# Antibody Fv mutants against Nostoc asl1434

The target was the UPF0437 protein asl1434 from Nostoc sp.

Target sequence: MQVEETSIEEIQTKIKRLNSKAGQMKMDLHDLAEGLPTDYTQLMDVAAATYEIYRQLDELKQELKKLENAK

Starting Fv, with heavy (HC) and light (LC) chains each numbered sequentially: VH: EVQLVESGAEVKKPGSSVKVSCKASGDTFDFDILSWVRQAPGQGLEWMGGIITFNGKANYAQKFQGRVTITADESTSTAYMELSSLRSEDTAVYYCARVTRAPRRKGRLFFIMDVWGQGTTVTVSS VL: QSALTQPASVSGSLGQSVTISCTGSSSDVGLMDYISWYQQHPGKAPNLMIYDTDRASGVSNRFSGSKSGNTASLTISGLQAEDEADYYCSSFISIFRFVFGGGTKLTVL

Modelled complex:
Amino acid sequence: MQVEETSIEEIQTKIKRLNSKAGQMKMDLHDLAEGLPTDYTQLMDVAAATYEIYRQLDELKQELKKLENAK
Amino acid sequence: EVQLVESGAEVKKPGSSVKVSCKASGDTFDFDILSWVRQAPGQGLEWMGGIITFNGKANYAQKFQGRVTITADESTSTAYMELSSLRSEDTAVYYCARVTRAPRRKGRLFFIMDVWGQGTTVTVSS
Amino acid sequence: QSALTQPASVSGSLGQSVTISCTGSSSDVGLMDYISWYQQHPGKAPNLMIYDTDRASGVSNRFSGSKSGNTASLTISGLQAEDEADYYCSSFISIFRFVFGGGTKLTVL
Repeated sequence: MQVEETSIEEIQTKIKRLNSKAGQMKMDLHDLAEGLPTDYTQLMDVAAATYEIYRQLDELKQELKKLENAK
Repeated sequence: EVQLVESGAEVKKPGSSVKVSCKASGDTFDFDILSWVRQAPGQGLEWMGGIITFNGKANYAQKFQGRVTITADESTSTAYMELSSLRSEDTAVYYCARVTRAPRRKGRLFFIMDVWGQGTTVTVSS
Repeated sequence: QSALTQPASVSGSLGQSVTISCTGSSSDVGLMDYISWYQQHPGKAPNLMIYDTDRASGVSNRFSGSKSGNTASLTISGLQAEDEADYYCSSFISIFRFVFGGGTKLTVL
């Protein structure tokens, strides 16, 4: 009970942090693309970092949905 | 304001390993990338490796490949650098540094090391 | 050898100007586009001073960065005693990879 409510708050907090990071990574990816071919050697790293943020967001949103539906 | 606090000085024997910690304080673990840089007595700065903290991807300088392991624990806002098979020439101060994007430049990614730990002295002697 | 070459030492008198050079040792494209400058006092961690040609936050306008061809330069005007330190140029090769020059000891006479 108390552990489940703490988990919801922790998940919500992490989602907020990751949304902020995702916004920043979108801008970095946009600037990278606009400047190509400049910095093309960064493409794989920037894309991988952006992908991982959204992968984690998707997992957290699904977990939050499960916990909220169980209430 | 972000501060990086490193673990205390270490004295090690040749052939052993050392693990230095770097803990972010003040803010949450708000940096995407952390570097490790060392400096032997009377010598220059030497980049060892770095890590993207939220996906755990680390890269190492060729010189240290196979001997260095860099990890991060986002839940404790702490990164670690472990150097194995220590030799006397590994005697140095070990710094961690936050890597961040410089103020935005259109069409260019420019990264800098803007916040540094205080340094951890590692002495390797028999 | 470092990919970035700096003089081992430079000196200047109080109130004068001094310039520290950082030259790429390879024809690697774009190496000079990512130069940063760090100041290090004895026993202290390095401190970011200049990235490309811009000053980091809180850095005196006595410090300026410039670049031309395969050489970046840090210029310190109005030299003060506290400017006596080691200075390093750095370039980033990728978001994970940095390289440092050998460092320059500045002596203020």

Every structure, gain, loss and neutral result below was computed rather than measured.

## 1. HC D30Q + HC R108N + LC I95R

The predicted affinity of the HC D30Q + HC R108N + LC I95R mutant seemed far lower than that of the starting design, which remained the incumbent. Originally, HC Asp30 grazed target Lys21, HC Arg108 rested on target Thr38, and LC Ile95 lay against target Asp45. The mutant could not be placed reliably, so no single contact or mutation could be blamed.

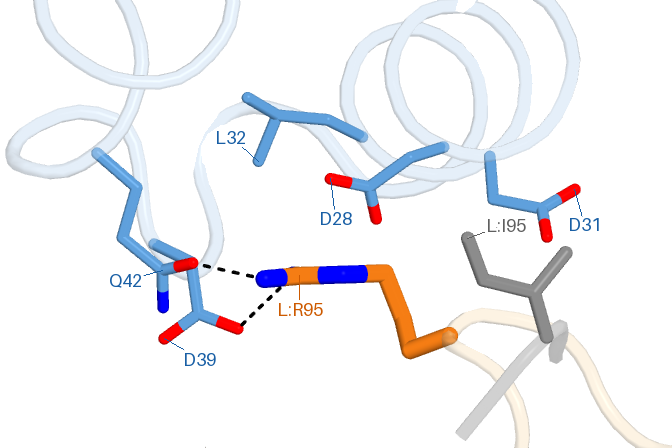
LC I95R near target Asp28, Asp31, Leu32, Asp39 and Gln42 (blue), with the old binder laid onto the new pose, the old side chain gray and the new one orange. Only one of the repeated predictions is pictured each time, with dashes for its possible hydrogen bonds; only those that persist from model to model count as bonds in the text.

## 2. LC I95S

Entry for LC I95S: no appreciable change from the incumbent in predicted binding. In CDR-L3, isoleucine had packed against target Asp45, whereas serine only brushed target Thr41, Gln42 and Asp45. LC Ser94 gained a hydrogen bond to target Thr41, perhaps offsetting the loss of salt bridges from HC Asp32 to target Lys21 and HC Lys57 to target Asp45. Isoleucine stayed.

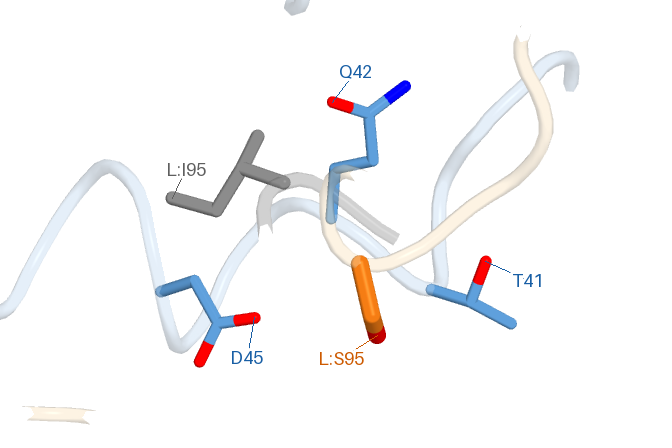
LC I95S beside target Thr41, Gln42 and Asp45.

## 3. HC R105Y

Predicted affinity class for HC R105Y: essentially unaltered. HC Arg105, in CDR-H3, had scarcely reached target Asp31, suggesting there was little to lose. The mutant's placement was uncertain, however, so that reading was tentative. The mutation was not kept.

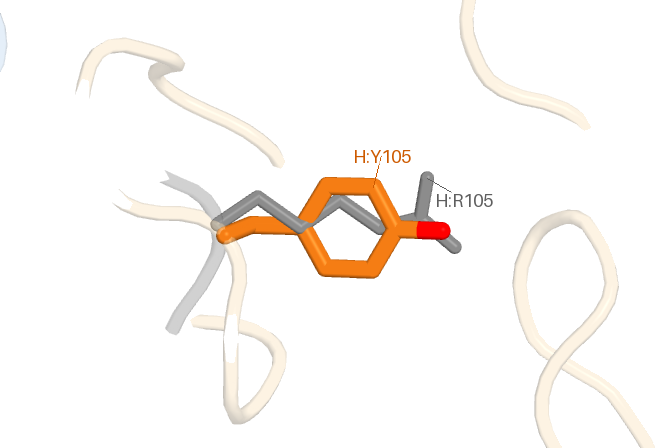
HC R105Y, with no target residue near enough to draw.

## 4. HC K106R + HC G107R + LC D33S

Looked at HC K106R + HC G107R + LC D33S. Predicted call: greatly enhanced binding. HC Lys106 had leaned on target Glu34, while HC Gly107 skimmed target Asp31 and Gly35. In the shifted pose, HC Arg106 had no stable partner, and HC Arg107 took over target Glu34 with both packing and a salt bridge. LC Ser33 lightly touched target Asp39, where the aspartate had made no lasting contact.

Adding a positive charge and removing a negative one plausibly suited this acidic surface, although no mutation was tested alone. Elsewhere, HC Phe54 moved from target Ala49 to Lys21. This mutant became the incumbent.

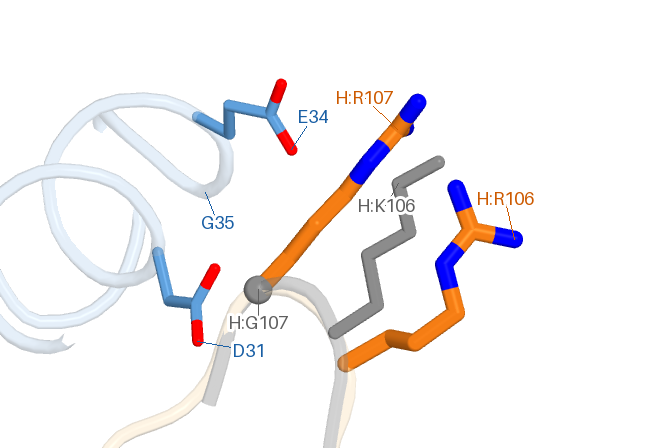
HC K106R + HC G107R with target Asp31, Glu34 and Gly35.

## 5. LC I95N

Compared with the incumbent, LC I95N appeared to have much lower computed affinity. Isoleucine had contacted target Asp45 and Val46, and asparagine kept only Asp45. The pose moved, and CDR-H2 lost contacts with target Lys21, Ala49 and Gln56. Because serine had been tolerated here in the earlier background, lost hydrophobicity alone was an inadequate explanation, and the wider rearrangement may have mattered more. The incumbent stood.

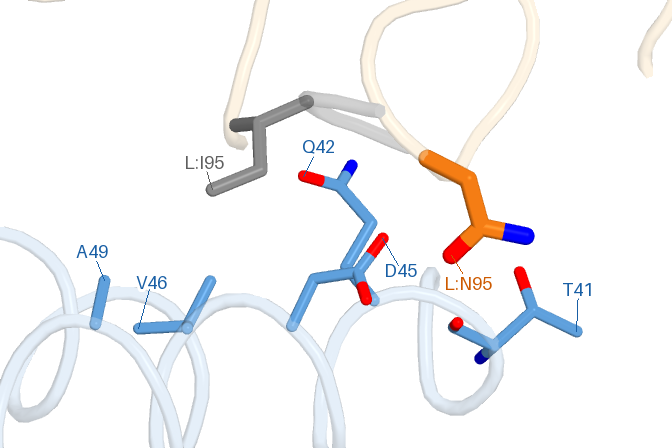
LC I95N with target Thr41, Gln42, Asp45, Val46 and Ala49.

## 6. HC L109H

Entry for HC L109H: a large predicted regression from the incumbent. This CDR-H3 leucine had nestled against target Asp28, Leu32 and Val46. Histidine kept the backbone hydrogen bond to target Gln42 and added another hydrogen bond there, but left Leu32. Salt bridges from HC Arg101 to target Asp31 and HC Arg107 to target Glu34 also disappeared. A polar ring may have fitted this partly hydrophobic patch poorly and disturbed the loop. Leucine was retained.

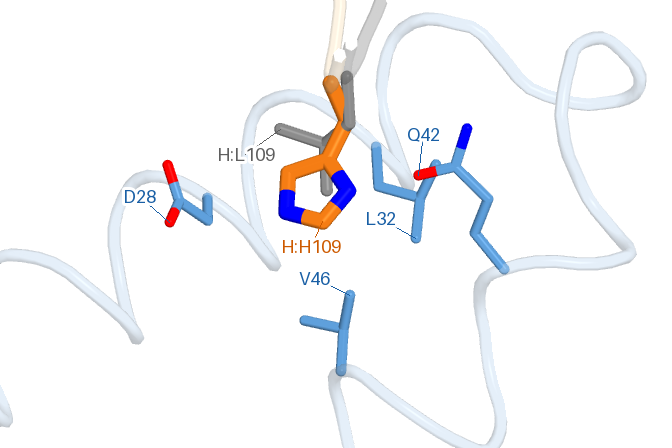
HC L109H among target Asp28, Leu32, Gln42 and Val46.

## 7. HC F54E

Modelled affinity class for HC F54E: about the same. In CDR-H2, phenylalanine had rested on target Lys21 and Ile53. Glutamate instead lay against target Leu18 and Lys21 and made a backbone hydrogen bond to target Lys14. An acid near these lysines may have compensated for the missing ring. HC Arg107 lost its salt bridge to target Glu34 without evident net cost. The mutation was not carried forward.

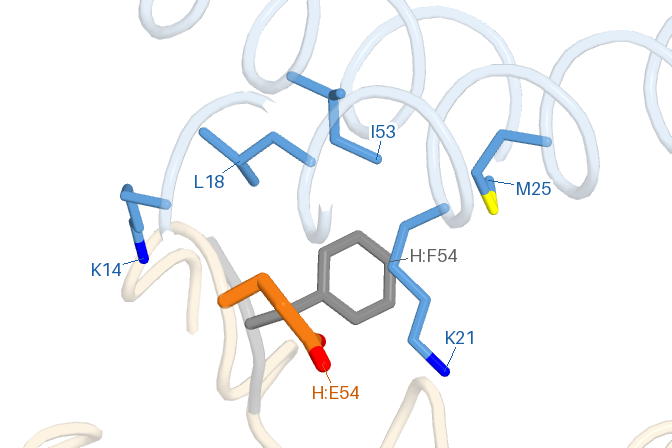
HC F54E with target Lys14, Leu18, Lys21, Met25 and Ile53.

## 8. LC I93L

Examined LC I93L. Predicted call: slightly enhanced binding. Both isoleucine and leucine at this CDR-L3 position made only glancing contact with target Gln42, so the contacts did not explain the small gain. LC Leu93 joined the incumbent.

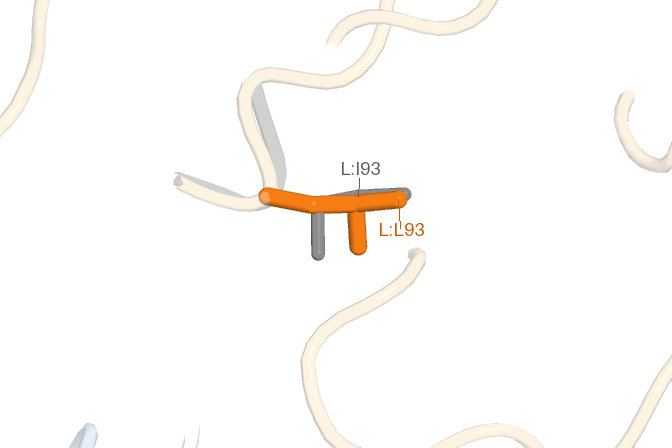
LC I93L, with no target residue close enough to be shown.

## 9. HC N55L + HC R101W + LC L93H

The HC N55L + HC R101W + LC L93H mutant seemingly fell far below the incumbent in predicted affinity. Beforehand, HC Asn55 contacted target Glu52 and Gln56, HC Arg101 formed salt bridges with target Asp28 and Asp31, and LC Leu93 grazed target Gln42. No dependable pose emerged afterward. Removing the arginine's charge pairing was a plausible cause, but the mutations were not separated here. The combination was dropped.

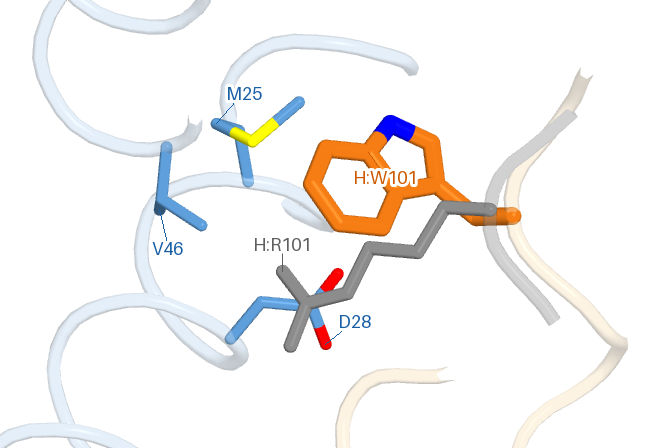
HC R101W near target Met25, Asp28 and Val46, with the old binder overlaid on the new pose.

## 10. HC R108H

Entry for HC R108H: computed binding roughly level with the incumbent. Arginine had lain against target Thr38, while histidine only skimmed target Asp31, Thr38 and Asp39. HC Asp30 gained a salt bridge to target Arg17. Either the original packing contributed little or the new bridge made up for it. Arginine stayed.

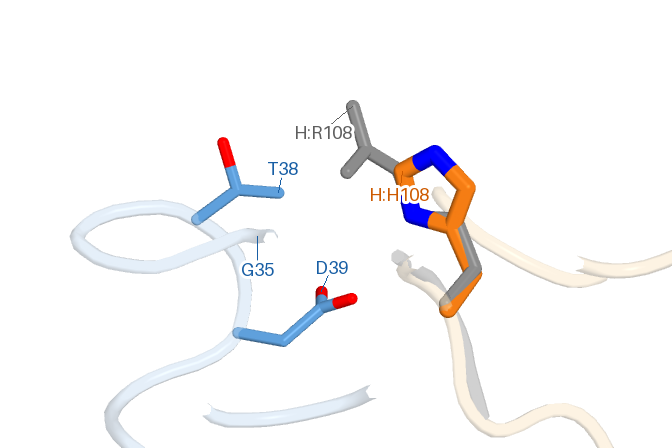
HC R108H beside target Gly35, Thr38 and Asp39.

## 11. HC F54L

Predicted affinity class for HC F54L: severely compromised. Phenylalanine had spanned target Leu18, Lys21 and Ile53. Leucine no longer reached Ile53, and HC Asp32 lost its salt bridge to target Lys21. Glutamate had also given up Ile53 without penalty, so that loss alone was insufficient. Possibly leucine offered neither the ring's broad surface nor the acid's compensating charge. The incumbent was unchanged.

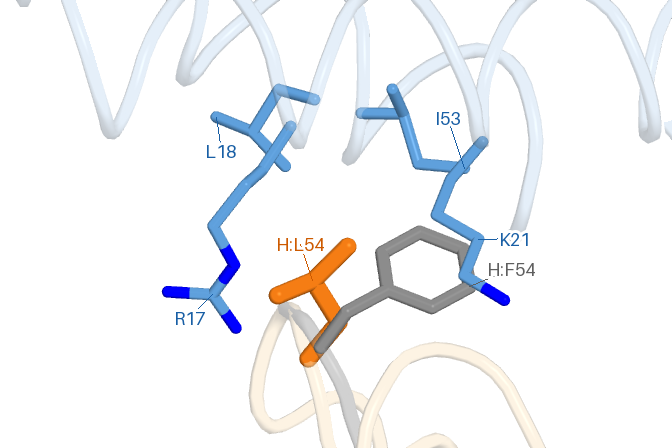
HC F54L with target Arg17, Leu18, Lys21 and Ile53.

## 12. HC D32Q + HC L109W + LC Y34K

Looked at HC D32Q + HC L109W + LC Y34K. Predicted call: sharply reduced binding. HC Gln32 packed against target Lys21 and Met25 in place of the salt bridge to Lys21. HC Trp109 spread beyond leucine's footprint onto target Asp31, Asp39 and Val46. LC Lys34 replaced tyrosine's hydrogen bond and packing at target Asp39 with a salt bridge.

HC Arg101 stopped packing against target Asp31, perhaps crowded by the indole, although any of the mutations could have been responsible. None was kept.

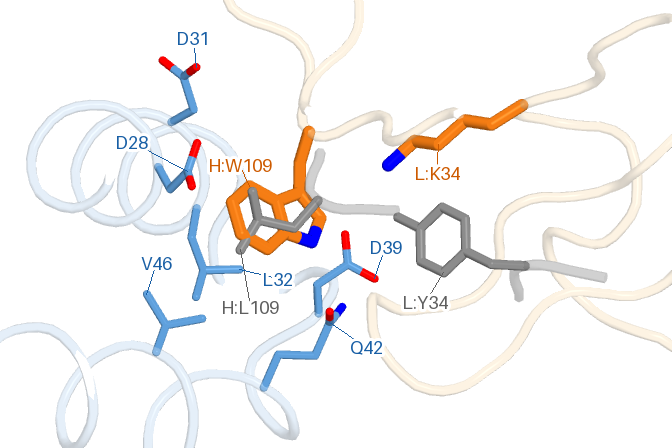
HC L109W + LC Y34K with target Asp28, Asp31, Leu32, Asp39, Gln42 and Val46.

## 13. HC N59K

The expected affinity of HC N59K appeared to match the incumbent's. The CDR-H2 asparagine had hardly reached target Asp45, whereas lysine formed a salt bridge with it. Meanwhile, HC Leu109 lost its backbone hydrogen bond to target Gln42, and HC Arg101 its packing against target Asp31. These losses, or the cost of stripping water from the charges, may have cancelled the benefit. Asparagine remained.

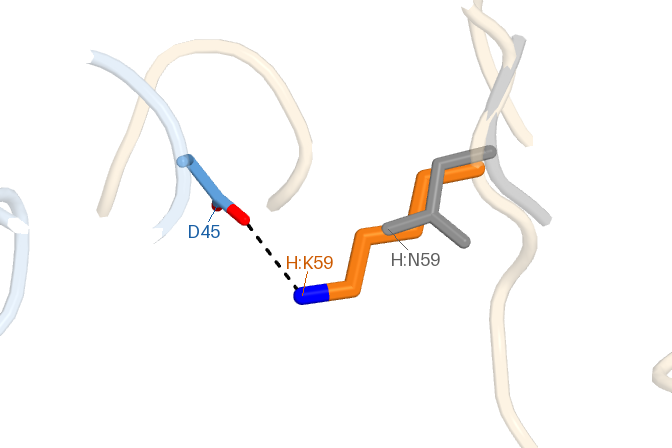
HC N59K beside target Asp45.

## 14. HC N55L

Entry for HC N55L: a predicted improvement on the incumbent. Asparagine had packed against target Glu52 and made a backbone hydrogen bond to target Gln56. Leucine preserved both and also covered target Ala49 and Ile53, nonpolar residues that probably favored it over an amide. The mutation was kept. Its benefit alone suggested that the decline in mutant 9 arose from HC R101W, LC L93H or the combination.

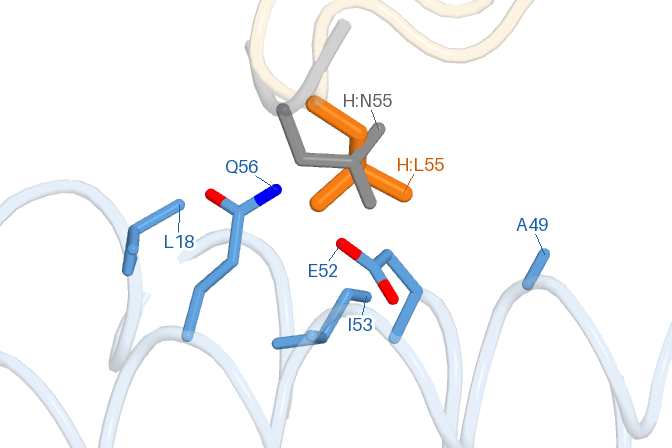
HC N55L with target Leu18, Ala49, Glu52, Ile53 and Gln56.

## The resulting design and the target's preferences

The best design carried HC N55L + HC K106R + HC G107R + LC D33S + LC I93L. It was predicted to bind far better than the start, with a confidently modelled interface.

Final Fv: VH: EVQLVESGAEVKKPGSSVKVSCKASGDTFDFDILSWVRQAPGQGLEWMGGIITFLGKANYAQKFQGRVTITADESTSTAYMELSSLRSEDTAVYYCARVTRAPRRRRRLFFIMDVWGQGTTVTVSS VL: QSALTQPASVSGSLGQSVTISCTGSSSDVGLMSYISWYQQHPGKAPNLMIYDTDRASGVSNRFSGSKSGNTASLTISGLQAEDEADYYCSSFLSIFRFVFGGGTKLTVL

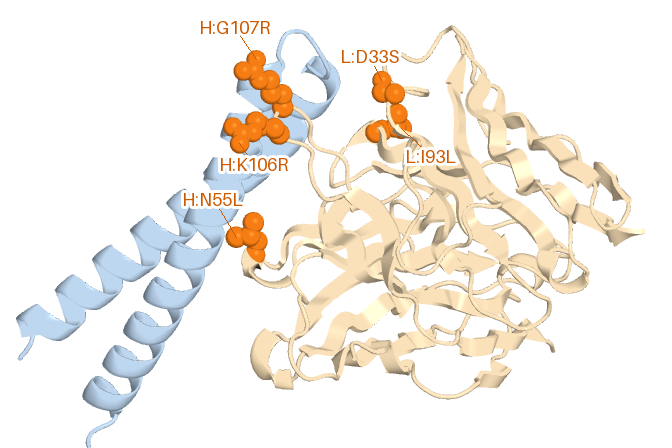
The whole final complex, with the target pale blue, the binder pale orange and side chains differing from the start as orange spheres.

The predictions favored positive charge facing the target's acidic helix, with HC Arg101 paired to target Asp28 and Asp31 and HC Arg107 against target Glu34, though neither position was changed alone. They favored leucine at HC 55, over target Ala49 and Ile53, and at HC 109, near target Asp28 and Gln42. Beside target Lys21, HC 54 accepted phenylalanine or glutamate, while HC Asp32 supplied a salt bridge. LC Tyr34 hydrogen-bonded to target Asp39, and CDR-L3 covered target Thr41, Gln42 and Asp45, with leucine slightly preferred at LC 93 and isoleucine or serine acceptable at LC 95.

The predictions argued against histidine at HC 109, leucine at HC 54 and asparagine at LC 95, and less certainly against tryptophan at HC 101 or 109. An extra salt bridge or a broader footprint did not by itself improve computed binding. The clearest gain from a single mutation came from matching a nonpolar patch while preserving that residue's existing contacts.